A binder for this site on a Bacteroidota toxin faced a problem of mixed chemistry. The largely helical surface set greasy side chains, which favor burial, beside charged ones, which are costly to strip of water unless they find a partner. All the structures and affinity changes described here were computed, and none came from an assay.

The target sequence: MAKVILRQEAIDDLNDIWDYTFEKWSEKQADRYYLTLKFACMQIGENPELGKQYDGINSNLLGLRTGKHIIFYQQIAEDEIEIIRILHERMDLKNRIDE

The starting binder, which was the initial template: QNEKLREVKKLVEKGSKEDMDKAMDVMASMTFEDLFEIAKNPEAKKELLKEYFKALKKLGRKPY

Co-folded model of the target and the binder:
Amino acid sequence: MAKVILRQEAIDDLNDIWDYTFEKWSEKQADRYYLTLKFACMQIGENPELGKQYDGINSNLLGLRTGKHIIFYQQIAEDEIEIIRILHERMDLKNRIDE
Amino acid sequence: QNEKLREVKKLVEKGSKEDMDKAMDVMASMTFEDLFEIAKNPEAKKELLKEYFKALKKLGRKPY
């Protein structure tokens, strides 16, 4: 069981996703999609092997696809996972992560 | 141990679609602080995920 911490950019990504989902659908849909993403972050802490490798972006970068988004994370210590970004699957992932 | 988790468990135990809808709203109100505090206890984390999937199933939604 790894401790999961969110980088500030990932927190900002989650808030942007909530805003977008609210505009597109509804507050209830936004809340529930946000919950789905939060639970996925918790599940990554339970099993960091859930994601696939995105070595072409950064070494040791893992990504777990959840809904329309990919949760990017890295192991930063023996018992610590950092959530780096949460990006829409259609984004230019390399450029957004390296920002 | 977490008050929001206790409320979720009560609602899921009642089991109606309305109760499950309320349980989802309580879970949606959880901050990451709430979630990671629950996760310090592996059994509490497992229970939370179990309640979440029960509510999704009753409401006719699949996990993403």

In the starting model, the binder's second helix lay by the target's charged K28, D31 and R32. Its third helix reached the target's V4, L6, L14 and C41, and its fourth covered the target's F39 and M42. Each mutant was compared with the template, the best design up to that point, and all substitutions were in the binder.

The first mutant, D21W with F32S and Y64N, was expected to reduce affinity. It could not be placed reliably, so only the old contacts offered clues. Binder D21 had formed salt bridges with target K28 and R32, binder F32 had nestled among target L6, L14, K38 and C41, and binder Y64 had touched target G67. Losing either the charge or a ring could have mattered.

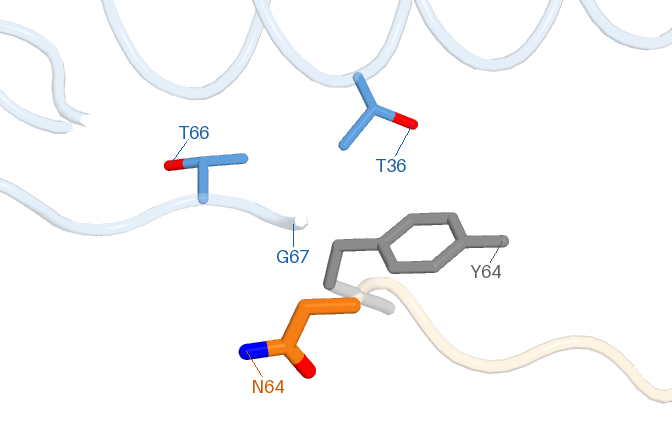
Y64N near target T36, T66 and G67, with the old side chain gray, the new one orange and target residues blue, as in all the close-ups. Throughout, dashed lines are the polar contacts of just the one model drawn; the discussion ignores those that don't recur across predictions.

Combining D21W with L35Y and F36Y was also expected to reduce affinity, and the binding mode was uncertain. Binder L35 had rested against target K38 and F39, and binder F36 against target V4 and L6. Tyrosines may have brought unwelcome hydroxyls into that greasy region, though the missing aspartate was another candidate.

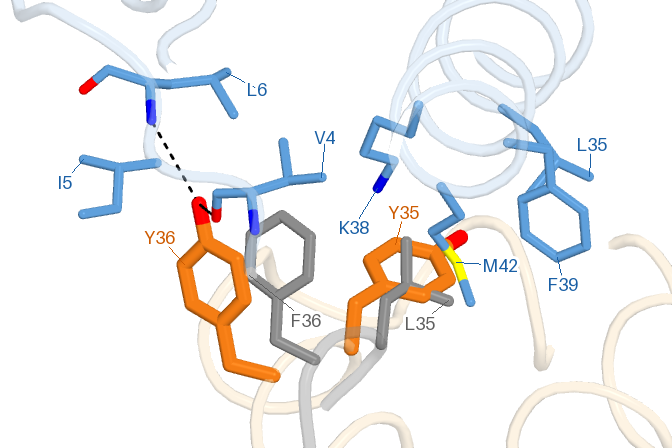
L35Y and F36Y with target V4, L6, K38, F39 and M42.

For L35V with F36L, the expectation was reduced affinity. Both side chains stayed hydrophobic but shrank, and no dependable complex emerged. They perhaps fell short of target F39, V4 and L6, suggesting that size and shape counted as well as greasiness.

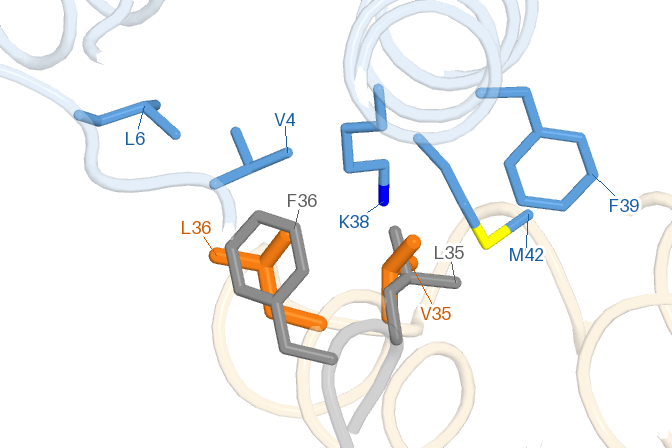
L35V and F36L beside target V4, L6, K38 and F39.

F32K with L49I was expected to lower affinity, again without a trustworthy model. The lysine put a positive charge where a ring had met target leucines and K38. Isoleucine branched closer to the backbone than binder L49, which had covered target F39, M42 and Q43. The two effects could not be separated.

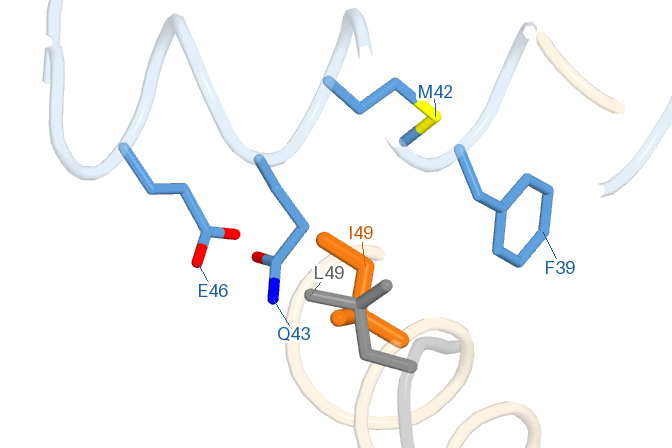
L49I with target F39, M42, Q43 and E46.

A mutant carrying M24Q, D25Q and F32L was expected to reduce affinity sharply. Binder M24 had lain along target R32 while binder D25 paired with its charge, so the glutamines altered both contacts as the ring at 32 was removed. With the placement unresolved, no single substitution could be blamed.

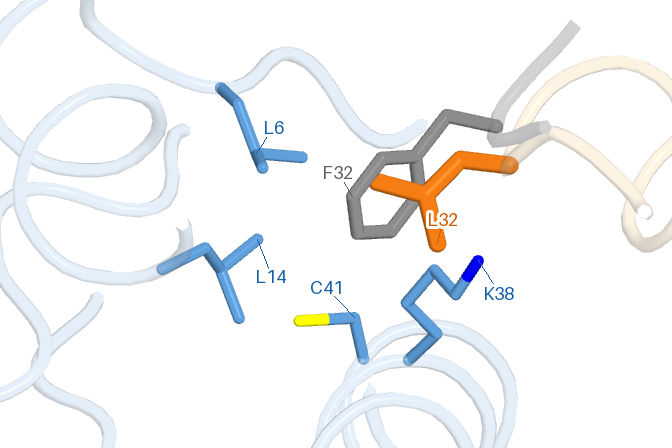
F32L among target L6, L14, K38 and C41.

F36A and L49V together were expected to reduce affinity. They trimmed the side chains facing target V4 and L6 on one side and target F39 and M42 on the other. Less buried surface was a plausible cause, although the mutant had no settled orientation to inspect.

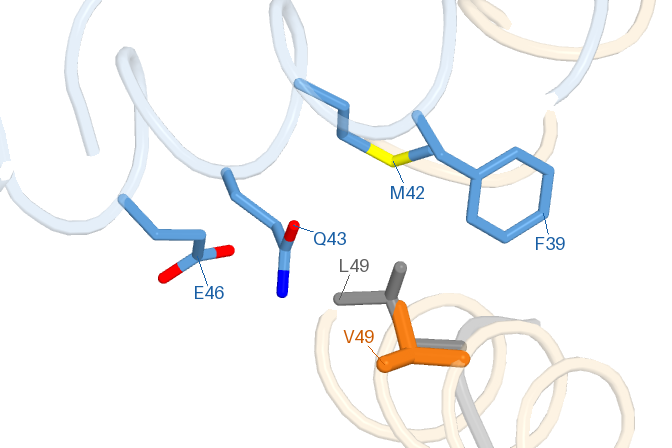
L49V beside target F39, M42, Q43 and E46.

D25G alone was expected to leave affinity about unchanged. The salt bridge to target R32 vanished, as did a backbone hydrogen bond between binder D21 and that arginine, and the glycine merely grazed target D31. That ion pair apparently contributed little, as is common where water competes for the charges.

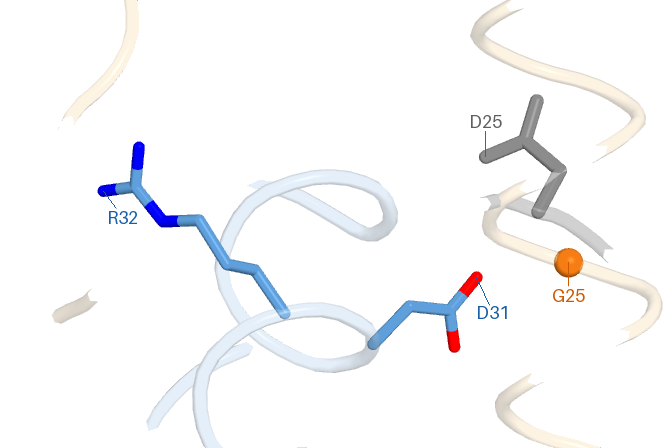
D25G near target D31 and R32.

Reduced affinity was expected from M24Y with F32Y. One tyrosine replaced the flexible methionine against target R32, and the other added a hydroxyl by target L6 and L14. Crowding or a buried polar group might have been responsible, but the model was too uncertain to say.

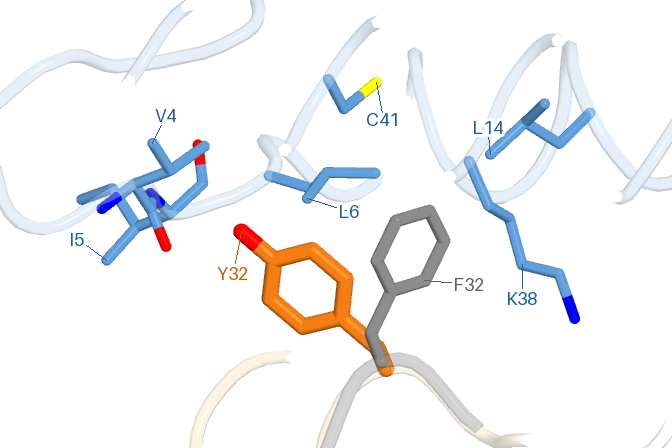
F32Y, laid onto the earlier design's pose, with target V4, L6, L14, K38 and C41.

With A28V, little change in affinity was expected. Valine kept alanine's contact with target D31 and reached target L35, but lost the backbone hydrogen bond to target K38. Binder D21 and D25 each lost a bond to target R32, and binder R61 approached the like-charged target K28. The added packing may have offset those losses.

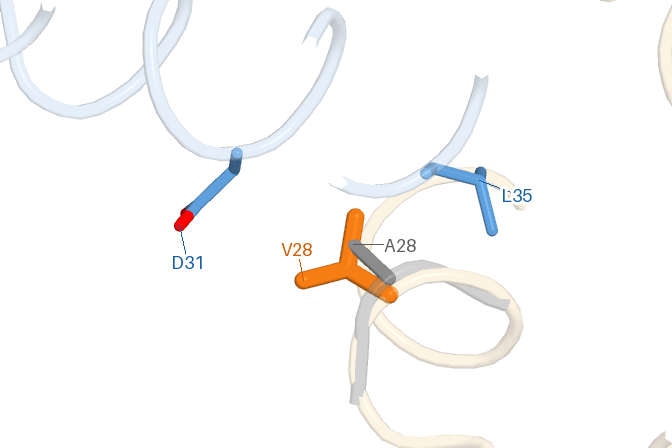
A28V against target D31 and L35.

A28N, L35A and P42D were together expected to reduce affinity greatly, and gave no credible arrangement. Alanine removed most of the side chain that had met target K38 and F39, while asparagine added a polar group by target D31. Binder P42 had made no consistent contact, so any effect there may have involved the fourth helix itself.

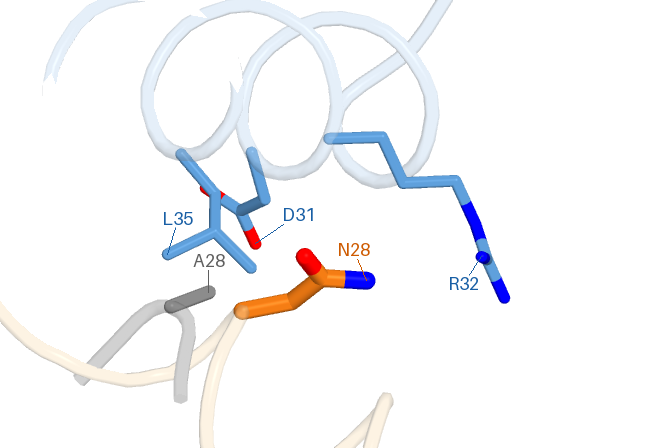
A28N with target D31, R32 and L35.

The mutant K45A, L49Y and Y64F was expected to enhance affinity greatly, and became the template. Binder K45 had leaned on target M42 and E46, whereas alanine only brushed E46. Binder Y49 covered the same target F39, M42 and Q43 as leucine had, with a broader face, and binder F64 moved from target G67 to Y33. Binder F36 also gained target M1, and binder A39 gained target E46. Better aromatic packing was a reasonable inference, but the credit belonged to the set.

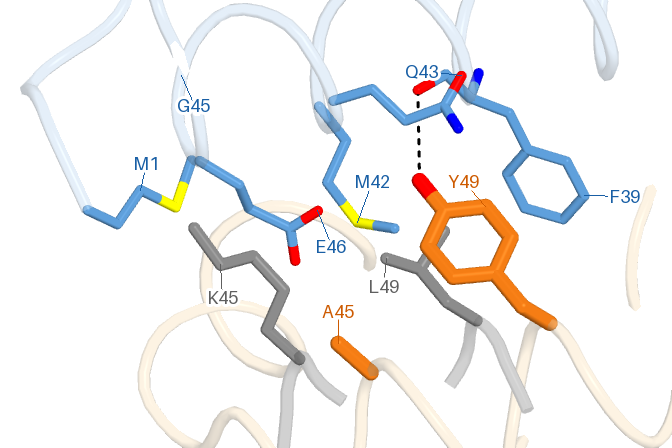
L49Y and K45A with target M1, F39, M42, Q43 and E46.

On this template, F36S, L48M and Y52V were expected to cause a large reduction in affinity. Binder F36 had been touching target M1, V4 and M42, while binder L48 and Y52 both met target F39, and Y52 also met target L35. No reliable complex was found, plausibly because two rings had gone at once.

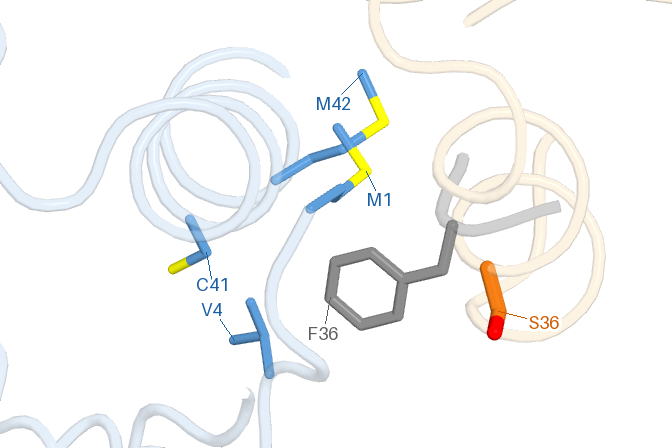
F36S near target M1, V4, C41 and M42.

Affinity was likewise expected to fall steeply with M27W, F36V and R61Q, whose position on the target remained doubtful. Tryptophan may have been too bulky where binder M27 met target L35, and valine too short to span target M1, V4 and M42. Binder R61 had held no lasting contact.

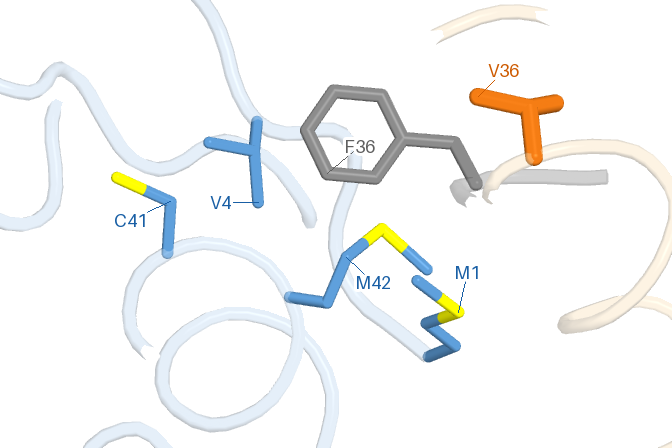
F36V with target M1, V4, C41 and M42.

L35A, F36Q and Y49L were expected to reduce affinity severely. All three replaced residues had touched target M42, and binder L35 and Y49 had also shared target F39. Thinning that cover and adding a polar amide probably undermined the hydrophobic center, though no firm model confirmed it.

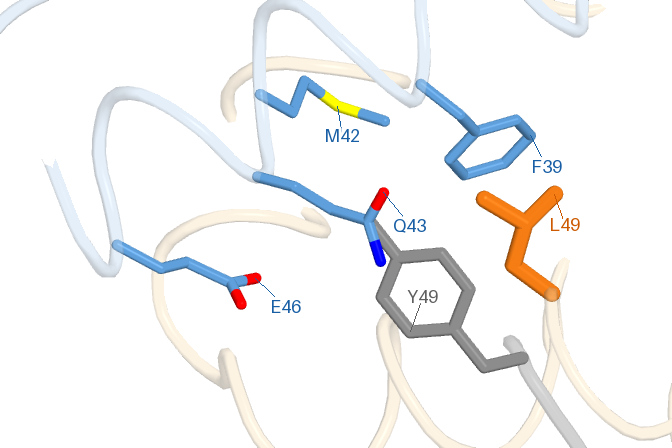
Y49L beside target F39, M42, Q43 and E46.

For L35A with Y49Q and F64I, a large reduction in affinity was expected. Here the losses could be seen. Binder A35 retained only target K38, giving up F39 and M42, and binder F36 slipped off target M1 and M42 toward L6. Binder I64 left target Y33 for T36 and T66, and binder A28 lost its backbone bond to target K38. Binder Q49 still touched target F39 and M42 and hydrogen-bonded to E46, but that apparently could not repay the lost packing.

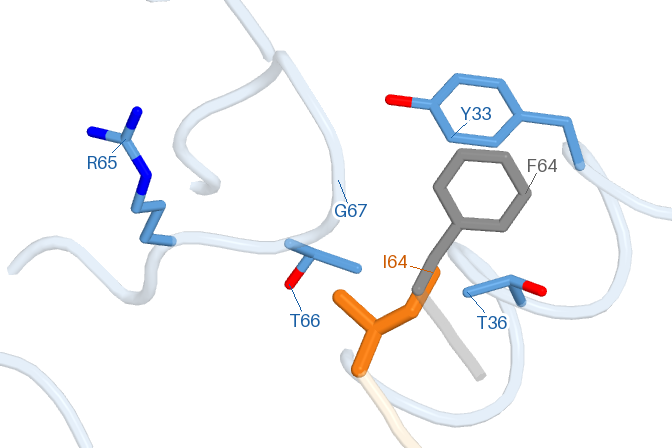
F64I with target Y33, T36, T66 and G67.

F32L, A39S and R61N were expected to leave affinity much as it was. Binder L32 lost target L14 but kept L6, K38 and C41, and binder F36 picked up target C41. Serine preserved alanine's contacts with target M1, M42 and E46, and binder N61 skimmed target R32. Leucine was thus tolerable at 32 in this setting, so its earlier showing with M24Q and D25Q may have reflected those partners or the older template.

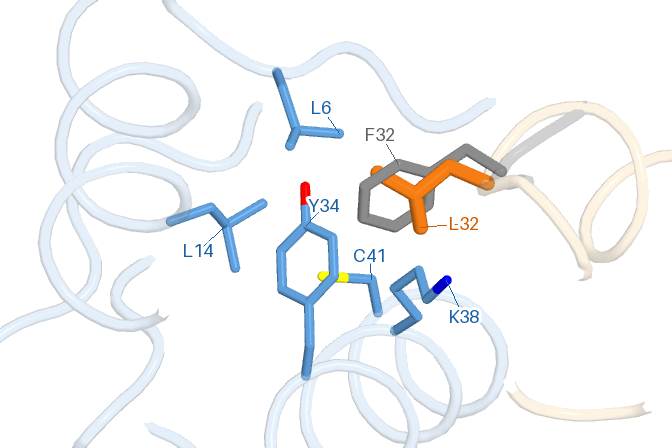
F32L among target L6, L14, Y34, K38 and C41.

M24L by itself was expected to enhance affinity and was carried into the template. Leucine lay against target R32 just as methionine had, so the contacts did not explain the gain. A less flexible side chain may have been cheaper to immobilize along the arginine's aliphatic stem.

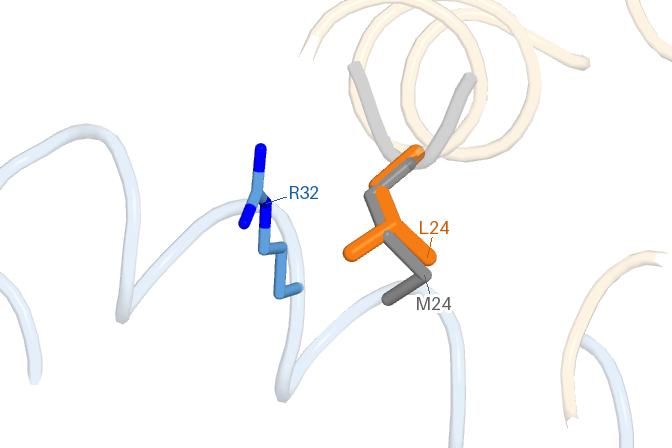
M24L against target R32.

Enhanced affinity was expected from A28E with R61E, and both were kept. Binder R61 had sat near the like-charged target R32, whereas E61 formed salt bridges with target K28 and R32. Binder E28 also paired with R32 and preserved alanine's contacts with target D31, L35 and K38, at the price of placing its charge near D31. Binder Y52 gained a hydrogen bond to target T36 and binder F64 reached target R32, while binder D21 and D25 each lost a bond to that arginine. Better charge matching probably helped, though neither glutamate was tried alone.

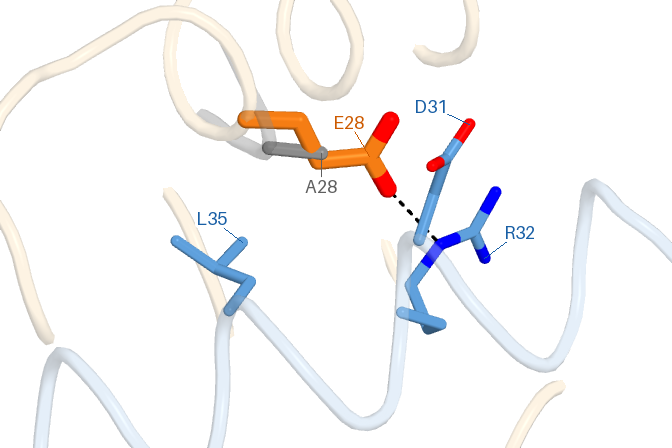
A28E with target D31, R32 and L35.

That mutant was the best design overall, carrying M24L, A28E, K45A, L49Y, R61E and Y64F. It had a confidently modelled interface and was expected to have far greater affinity than the start.

Its sequence: QNEKLREVKKLVEKGSKEDMDKALDVMESMTFEDLFEIAKNPEAAKELYKEYFKALKKLGEKPF

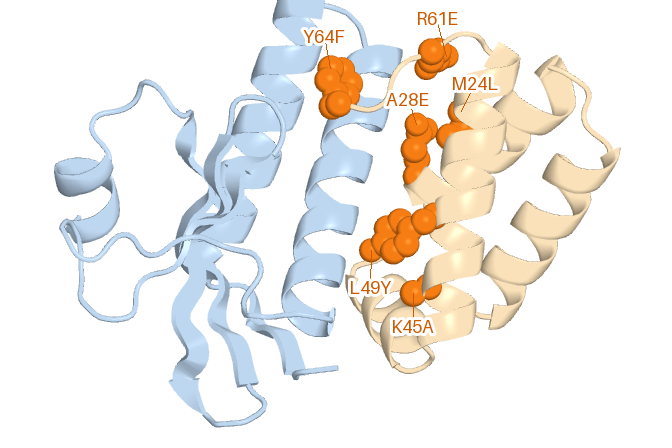
The whole final complex, with the target pale blue, the binder pale orange and side chains that differ from the start as orange spheres.

Taken together, the predictions favored full hydrophobic cover of the target's L35, F39 and M42, supplied by binder M27, L35, L48, Y49 and Y52. Toward the target's V4 and L6 they favored phenylalanine at binder 36 and phenylalanine or leucine at 32. Every mutant that changed binder 35 or 36, or put a polar or charged group at 32, was expected to lose affinity, so those were the changes to avoid, although each came with other substitutions. Tyrosine at binder 49, alanine at 45 and phenylalanine at 64 were favored as a group. At the target's basic K28 and R32, the predictions favored leucine at binder 24 and the pair of glutamates at 28 and 61, while the salt bridge from binder 25 appeared dispensable.